The target was a tRNA-binding domain-containing protein from Actinomycetota.

Target sequence: MTNEQRKPDCDPTGFFDADIRVGRVLSVEEFPEARKPAYKLKADFGPVGILQTSAQITNYRPEDLKDRLVIGVVNLGRKRIAGFTSEFLVLGSYDADGLVHLLSPEDSATPGDVIG

Starting nanobody, numbered sequentially along the chain: QVQLVESGGGLVQAGGSLRLSCAASGFPFSSYSMAWFRRAPGKEREFVAAIEKIIGQTFYTDSVKGRFTISRDHAKNTVSLQMNSLRPEDTAVYYCAADDWPSIGTEEEDWEYWGQGTRVTVSA

Modelled complex:
């Protein structure tokens, strides 16, 4: 139904209005207040600054996340979940079990690089 | 104008079934996750079930697993809650909620839009 079907065509402005950047994970903290397993992340997006989020990616170990290059959407506003304010969405794909696999740029990418 | 309108509530004997429906309008339905919460008399609203927008994964509070099924119909812009094997403790006003964030929160503050509710009463 959802992932078996191509979504309807959309206006391209919906995509190009999103500010999507390379970031580097600076810190990973447990999020015990969350009812579902999650981490609190801080990431460096270069000129955009250091932003925080929460993400349900506990299938990764914290040491595998620290210093990792990730792809984030940084202009969706602030979102409060379980008392924590998220400032970006980290991007990944979902596998058949619903686990998230992070998108990563090539190693030559630099925090703040624009995705397009 | 966003609107969520619940229907299907009523009086049912314990062990019976009801199907709740929530008609949604005023937003791109496929871009939102949908949830059901309930409020029993004298209690706070509590999470019941959700269906997330990305891959349609479903979530249930423990007390309803195996008895309730959340589903949605993109053609009709509706989300439904099939409630089977109802118990008196399921008596509550049931609320539909919607939110555009990918992560599913189980607190009422985590959800942006709310319906007016539909009353379900389960008699012994």
């Amino acid at each position: 139904m959802t992932n078996e079907q191509r979504k309807p065509d959309c206006d391209p402005t919906g995509f190009f209005d999103a500010d999507i950047r390379v970031g580097r994970v600076l810190s990973v903290e447990e999020f015990p207040e969350a009812r579902k397993p999650a981490y609190k992340l801080k990431a460096d997006f270069g000129p955009v600054g250091i932003l925080q989020t929460s993400a349900q990616i506990t299938n990764y170990r914290p040491e595998d996340l620290k210093d990792r290059l990730v792809i984030g959407v940084v202009n969706l506003g602030r979102k409060r979940i379980a008392g924590f304010t998220s400032e970006f969405l980290v991007l990944g794909s979902y596998d058949a079990d619903g686990l998230v696999h992070l998108l990563s740029p090539e190693d030559s990418a630099t925090p703040g690089d624009v995705i397009g | 104008q966003v609107q969520l309108v619940e229907s299907g509530g009523g009086l049912v004997q314990a062990g019976g079934s009801l199907r709740l429906s929530c008609a949604a309008s005023g937003f791109p339905f496929s871009s939102y996750s949908m949830a059901w919460f309930r409020r029993a008399p004298g209690k706070e609203r509590e999470f019941v079930a959700a269906i997330e927008k990305i891959i349609g994964q479903t979530f249930y509070t423990d007390s309803v697993k195996g008895r309730f099924t959340i589903s949605r119909d993109h053609a009709k812009n509706t989300v439904s809650l099939q409630m089977n094997s109802l118990r008196p403790e399921d008596t509550a006003v049931y609320y539909c909620a919607a939110d555009d964030w990918p992560s599913i929160g189980t607190e009422e503050e985590d959800w942006e839009y709310w319906g007016q509710g539909t009353r379900v009463t389960v008699s012994a």

All structures and binding effects were computed rather than measured.

The first variant carried S103→D in the binder's CDR3, where serine had only grazed target Q56. Binding was computed to be tighter, and the mutation was kept. The aspartate packed against Q56, and binder H74 gained a hydrogen bond to the backbone of target M1. The larger side chain may have reached the target more easily.

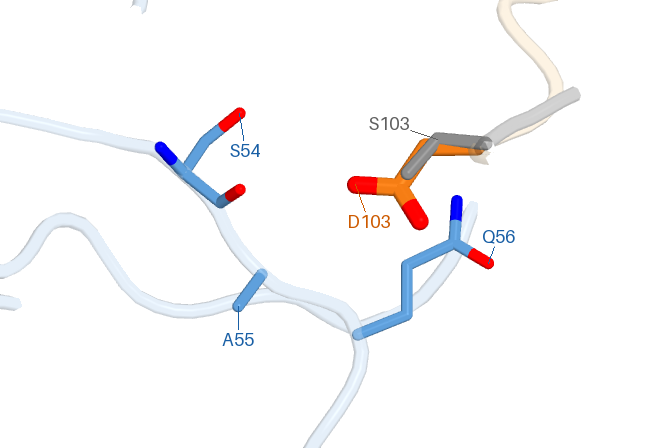
S103→D beside target S54, A55 and Q56, with the old side chain gray, the new one orange and target residues blue. Dashes in these pictures mark polar contacts in a single prediction; the discussion ignores those that don't recur across predictions.

I55→R/G105→E changed a CDR2 isoleucine resting on target Y94 and a CDR3 glycine just within reach of target I81. The binder was now predicted to bind less readily than the best design so far. R55 lay against target Y94, A96 and G98 and hydrogen-bonded to the D95 and A96 backbone, while E105 bonded to the backbone of target R35 and K36. Binder D110 lost its packing against I81, so the added bulk may have disturbed CDR3.

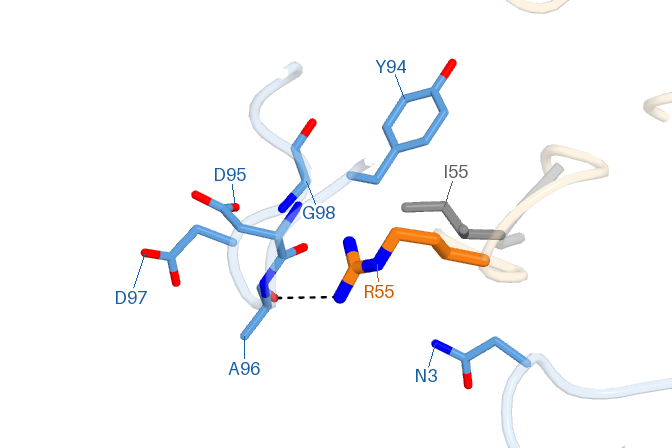
I55→R beside target Y94, D95, A96 and G98.

The binder was altered by I54→A/P102→D, at residues that had packed against target Y94 and L89, respectively. Its predicted grip was greatly loosened. No reliable binding arrangement emerged, so there were no new contacts to interpret. Loss of nonpolar packing was a plausible cause, though neither mutation was tested alone.

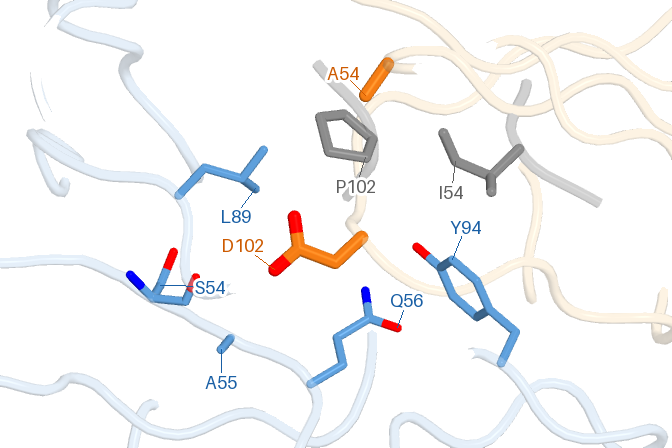
I54→A/P102→D with target Q56, L89 and Y94.

Next came D100→S, at a CDR3 position with no lasting target contact. It helped predicted binding and was carried forward with S103→D. The serine made no consistent contact either, so the contacts did not explain the gain.

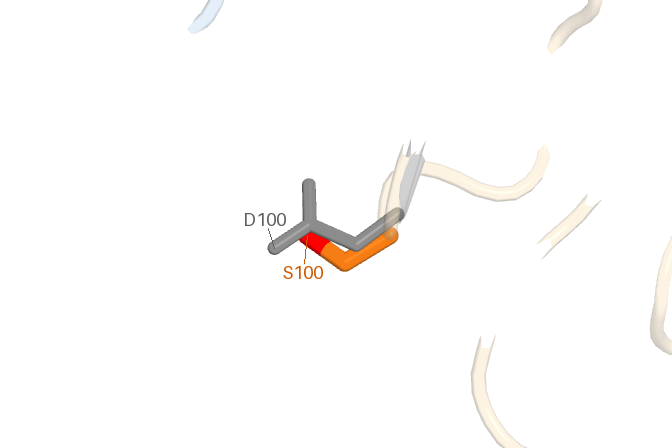
D100→S, with no target residue near enough to be drawn.

F59→S/D99→G removed a CDR2 ring lying against target K36 and a CDR3 carboxylate salt-bridged to target K79. Relative to the best design so far, the pair was predicted to be detrimental. S59 only brushed K36, G99 had no stable contact, and binder E112 paired with K79 instead. Either loss could have been responsible.

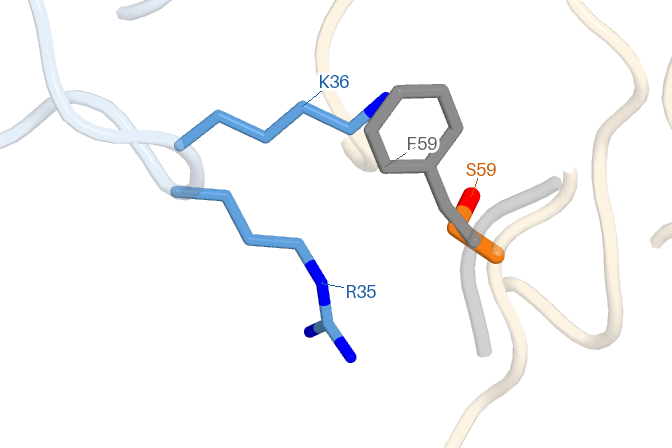
F59→S beside target R35 and K36.

D99→G was then made alone, replacing the same partner of target K79. Weaker binding was computed. Glycine again held no contact, and binder E112 again took up the lysine. The substitute salt bridge apparently did not make up for the original.

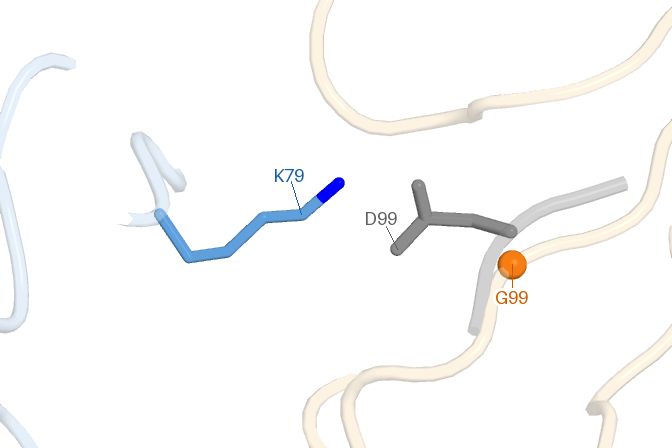
D99→G beside target K79.

P102→G replaced the CDR3 proline that sat against target L89. This variant was expected to bind less readily. Glycine scarcely reached L89, and at target R35 a salt bridge from binder E107 replaced packing by binder T106. The proline ring probably supplied both a nonpolar surface and a restraint on the loop.

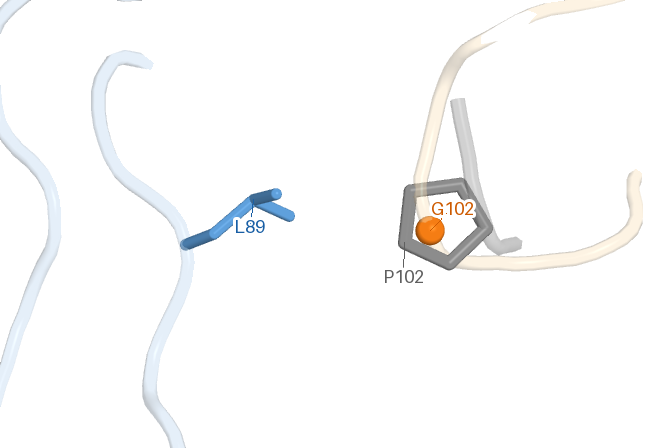
P102→G beside target L89.

W101→M altered the CDR3 tryptophan that spanned target L76, K79, I81, S86 and L89. The modelled grip became far looser. Methionine reached only L76 and K79, and binder D110 lost its backbone hydrogen bond to K79. A slender, flexible side chain seemed unable to cover this largely nonpolar patch as the broad indole had.

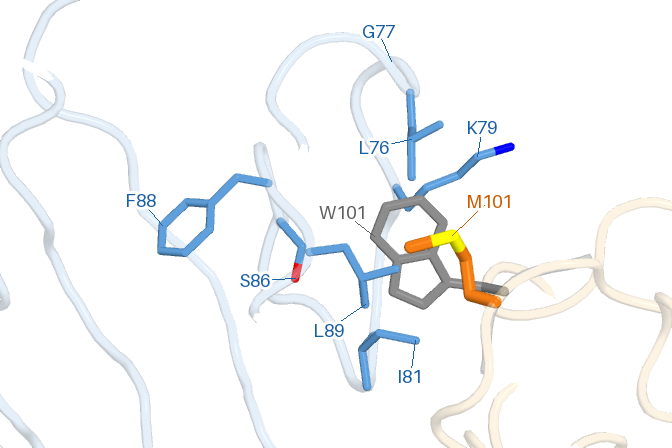
W101→M among target L76, K79, I81, S86 and L89.

In I54→P/I55→P, prolines replaced both CDR2 isoleucines that leaned on target Y94. This hurt predicted binding. P54 met target M1 instead, and P55 had no persistent partner. Binder S30, E52 and F59 picked up target M1, K36 and R35, respectively, while binder W101 lost target I81. The spread of changes suggested that the prolines had shifted how the binder sat.

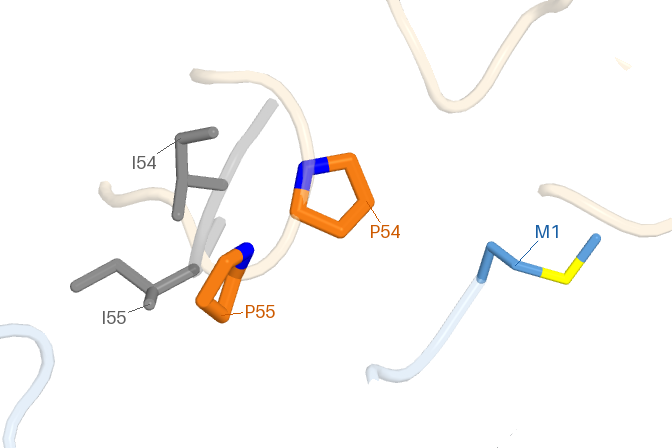
I54→P/I55→P near target M1, with the old binder laid onto the new pose.

D103→G removed the aspartate introduced earlier, which in the best design so far only skimmed target S54, Q56 and I81. The mutation was predicted to be highly detrimental. Glycine kept no regular contact. Such light contacts hardly accounted for the size of the effect, and extra flexibility in CDR3 may have contributed.

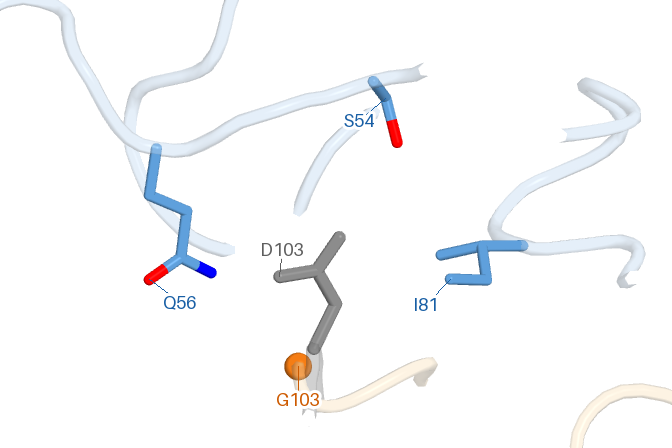
D103→G beside target S54, Q56 and I81.

E107→Y/E108→P replaced two CDR3 glutamates, the first in faint contact with target A82 and G83 and the second without a steady partner. Tighter binding was computed, and both mutations were kept. Y107 packed against target R35 and A82 and hydrogen-bonded to R35 and the backbone of target E33, while P108 made no lasting contact. Binder I104 gained packing against target K36, and binder T106 left R35. Tyrosine's flat ring and hydroxyl plausibly suited this loop, although the proline may also have helped.

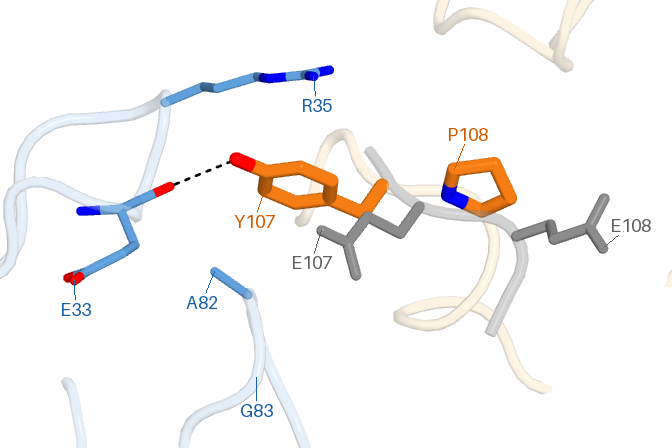
E107→Y/E108→P beside target E33, R35, A82 and G83.

Y107→S took that tyrosine away from target E33, R35 and A82, leaving binder P108 in place. The binder was now predicted to bind less readily. Serine found no stable contact, and binder W101, D103 and I104 lost their packing against target F88, Q56 and K36, respectively. Binder S30 reached target M1 and T106 returned to R35, apparently without compensating. The tyrosine therefore seemed to offer something a short hydroxyl side chain could not.

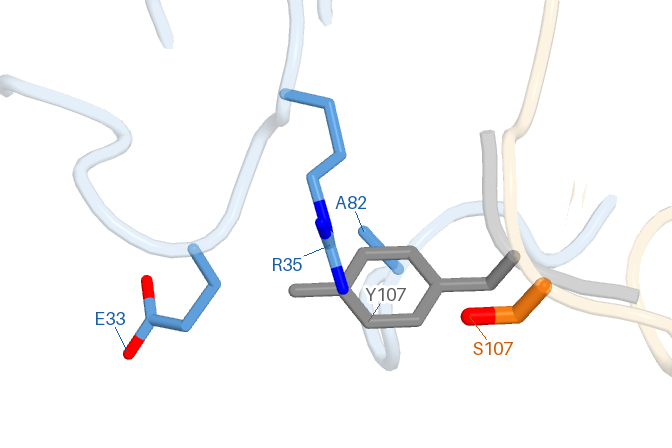
Y107→S beside target E33, R35 and A82.

The binder was next altered by Q57→L in CDR2, where glutamine had lightly touched target D97 and G98. Its predicted grip stayed about as it was, and the mutation was not kept. Leucine touched the same residues just as lightly, suggesting that little depended on this side chain.

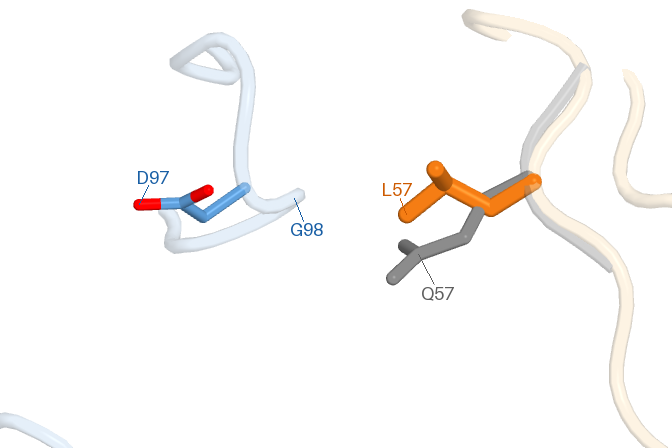
Q57→L beside target D97 and G98.

I54→P/W101→I changed an isoleucine on target Y94 together with the tryptophan, which now covered target L76, K79, I81, F88 and L89. The pair hurt predicted binding badly. P54 still met Y94, but I101 retained only K79. Binder E52 formed a salt bridge with target K36 as binder I104 left it, and binder D103 gained a backbone hydrogen bond to target Q56. Uncovering the nonpolar patch was a likely cause, though this variant could not separate the two mutations.

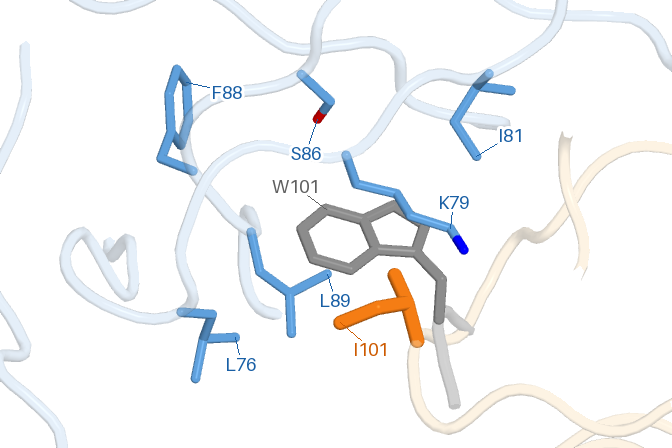
W101→I among target L76, K79, I81, F88 and L89.

F59→M/D99→S exchanged the ring on target K36 and the acid paired with target K79. Against the best design so far, it was predicted to be detrimental. M59 still packed against K36, S99 hydrogen-bonded to K79, and binder E112 supplied a salt bridge to that lysine. Binder H74 and I104 lost packing against target M1 and K36. As with D99→G, the missing charge at position 99 may have mattered, but a cost from methionine was not excluded.

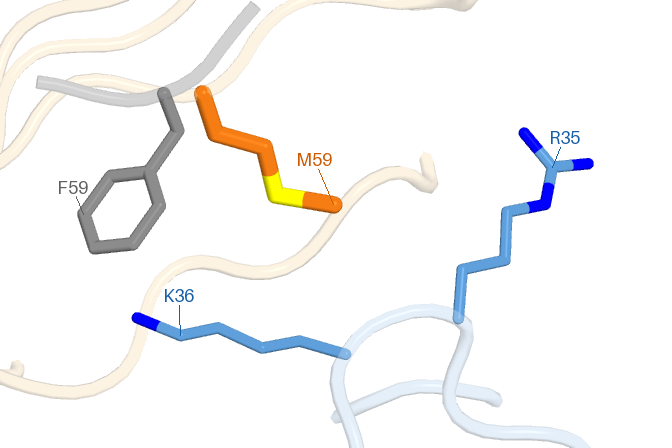
F59→M beside target R35 and K36.

F59→T changed only the phenylalanine lying against target K36. Computed binding was essentially unaltered, and F59 was retained. Threonine both packed against K36 and hydrogen-bonded to it, which suggested that an aromatic ring was not required there.

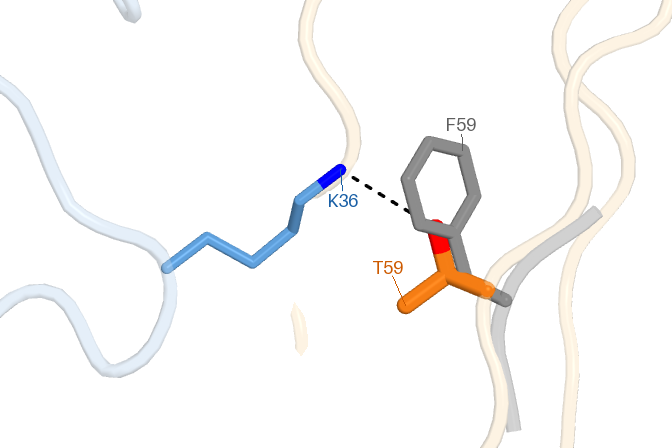
F59→T beside target K36.

W101→I alone replaced the tryptophan over target L76, K79, I81, F88 and L89. This variant was expected to bind far less readily. Isoleucine touched only K79, and binder Y107 lost its hydrogen bond to target R35. The mutation was thus enough for a large loss without I54→P. Together with W101→M, it implied that the patch called for breadth as well as nonpolar character.

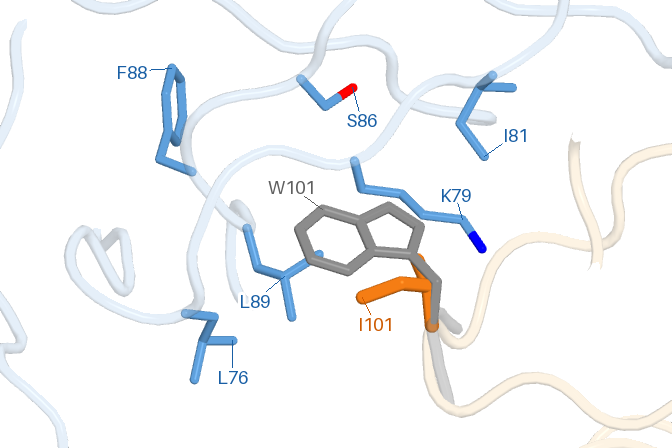
W101→I among target L76, K79, I81, S86, F88 and L89.

The best design overall carried D100→S/S103→D/E107→Y/E108→P. It was predicted to bind far better than the start, and its interface was modelled with confidence.

Final sequence: QVQLVESGGGLVQAGGSLRLSCAASGFPFSSYSMAWFRRAPGKEREFVAAIEKIIGQTFYTDSVKGRFTISRDHAKNTVSLQMNSLRPEDTAVYYCAADSWPDIGTYPEDWEYWGQGTRVTVSA

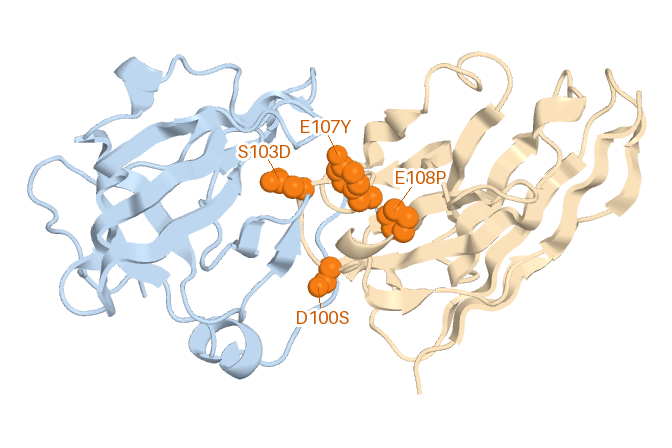
The final complex, with the target pale blue, the binder pale orange and side chains that differ from the start as orange spheres.

The predictions favored a binder that held this target mainly through CDR3. They preferred the broad ring of W101 across target L76, K79, I81, F88 and L89, the rigid P102 on target L89, and the acidic D99 opposite target K79. They also preferred aspartate at 103 beside target Q56, and tyrosine at 107 for packing and hydrogen bonding around target E33, R35 and A82. Serine was favored over aspartate at 100 for no evident structural reason, and the contribution of P108 was never isolated. Binder D110 contacted target K79, I81 and A82 but was not varied.

In CDR2, the predictions favored keeping the nonpolar I54 and I55 on target Y94, although these were only changed in combinations. Position 57 tolerated leucine, and position 59 tolerated threonine. The changes to avoid were smaller side chains at 101, glycine at 99, 102 or 103, serine at 107, and paired prolines at 54 and 55.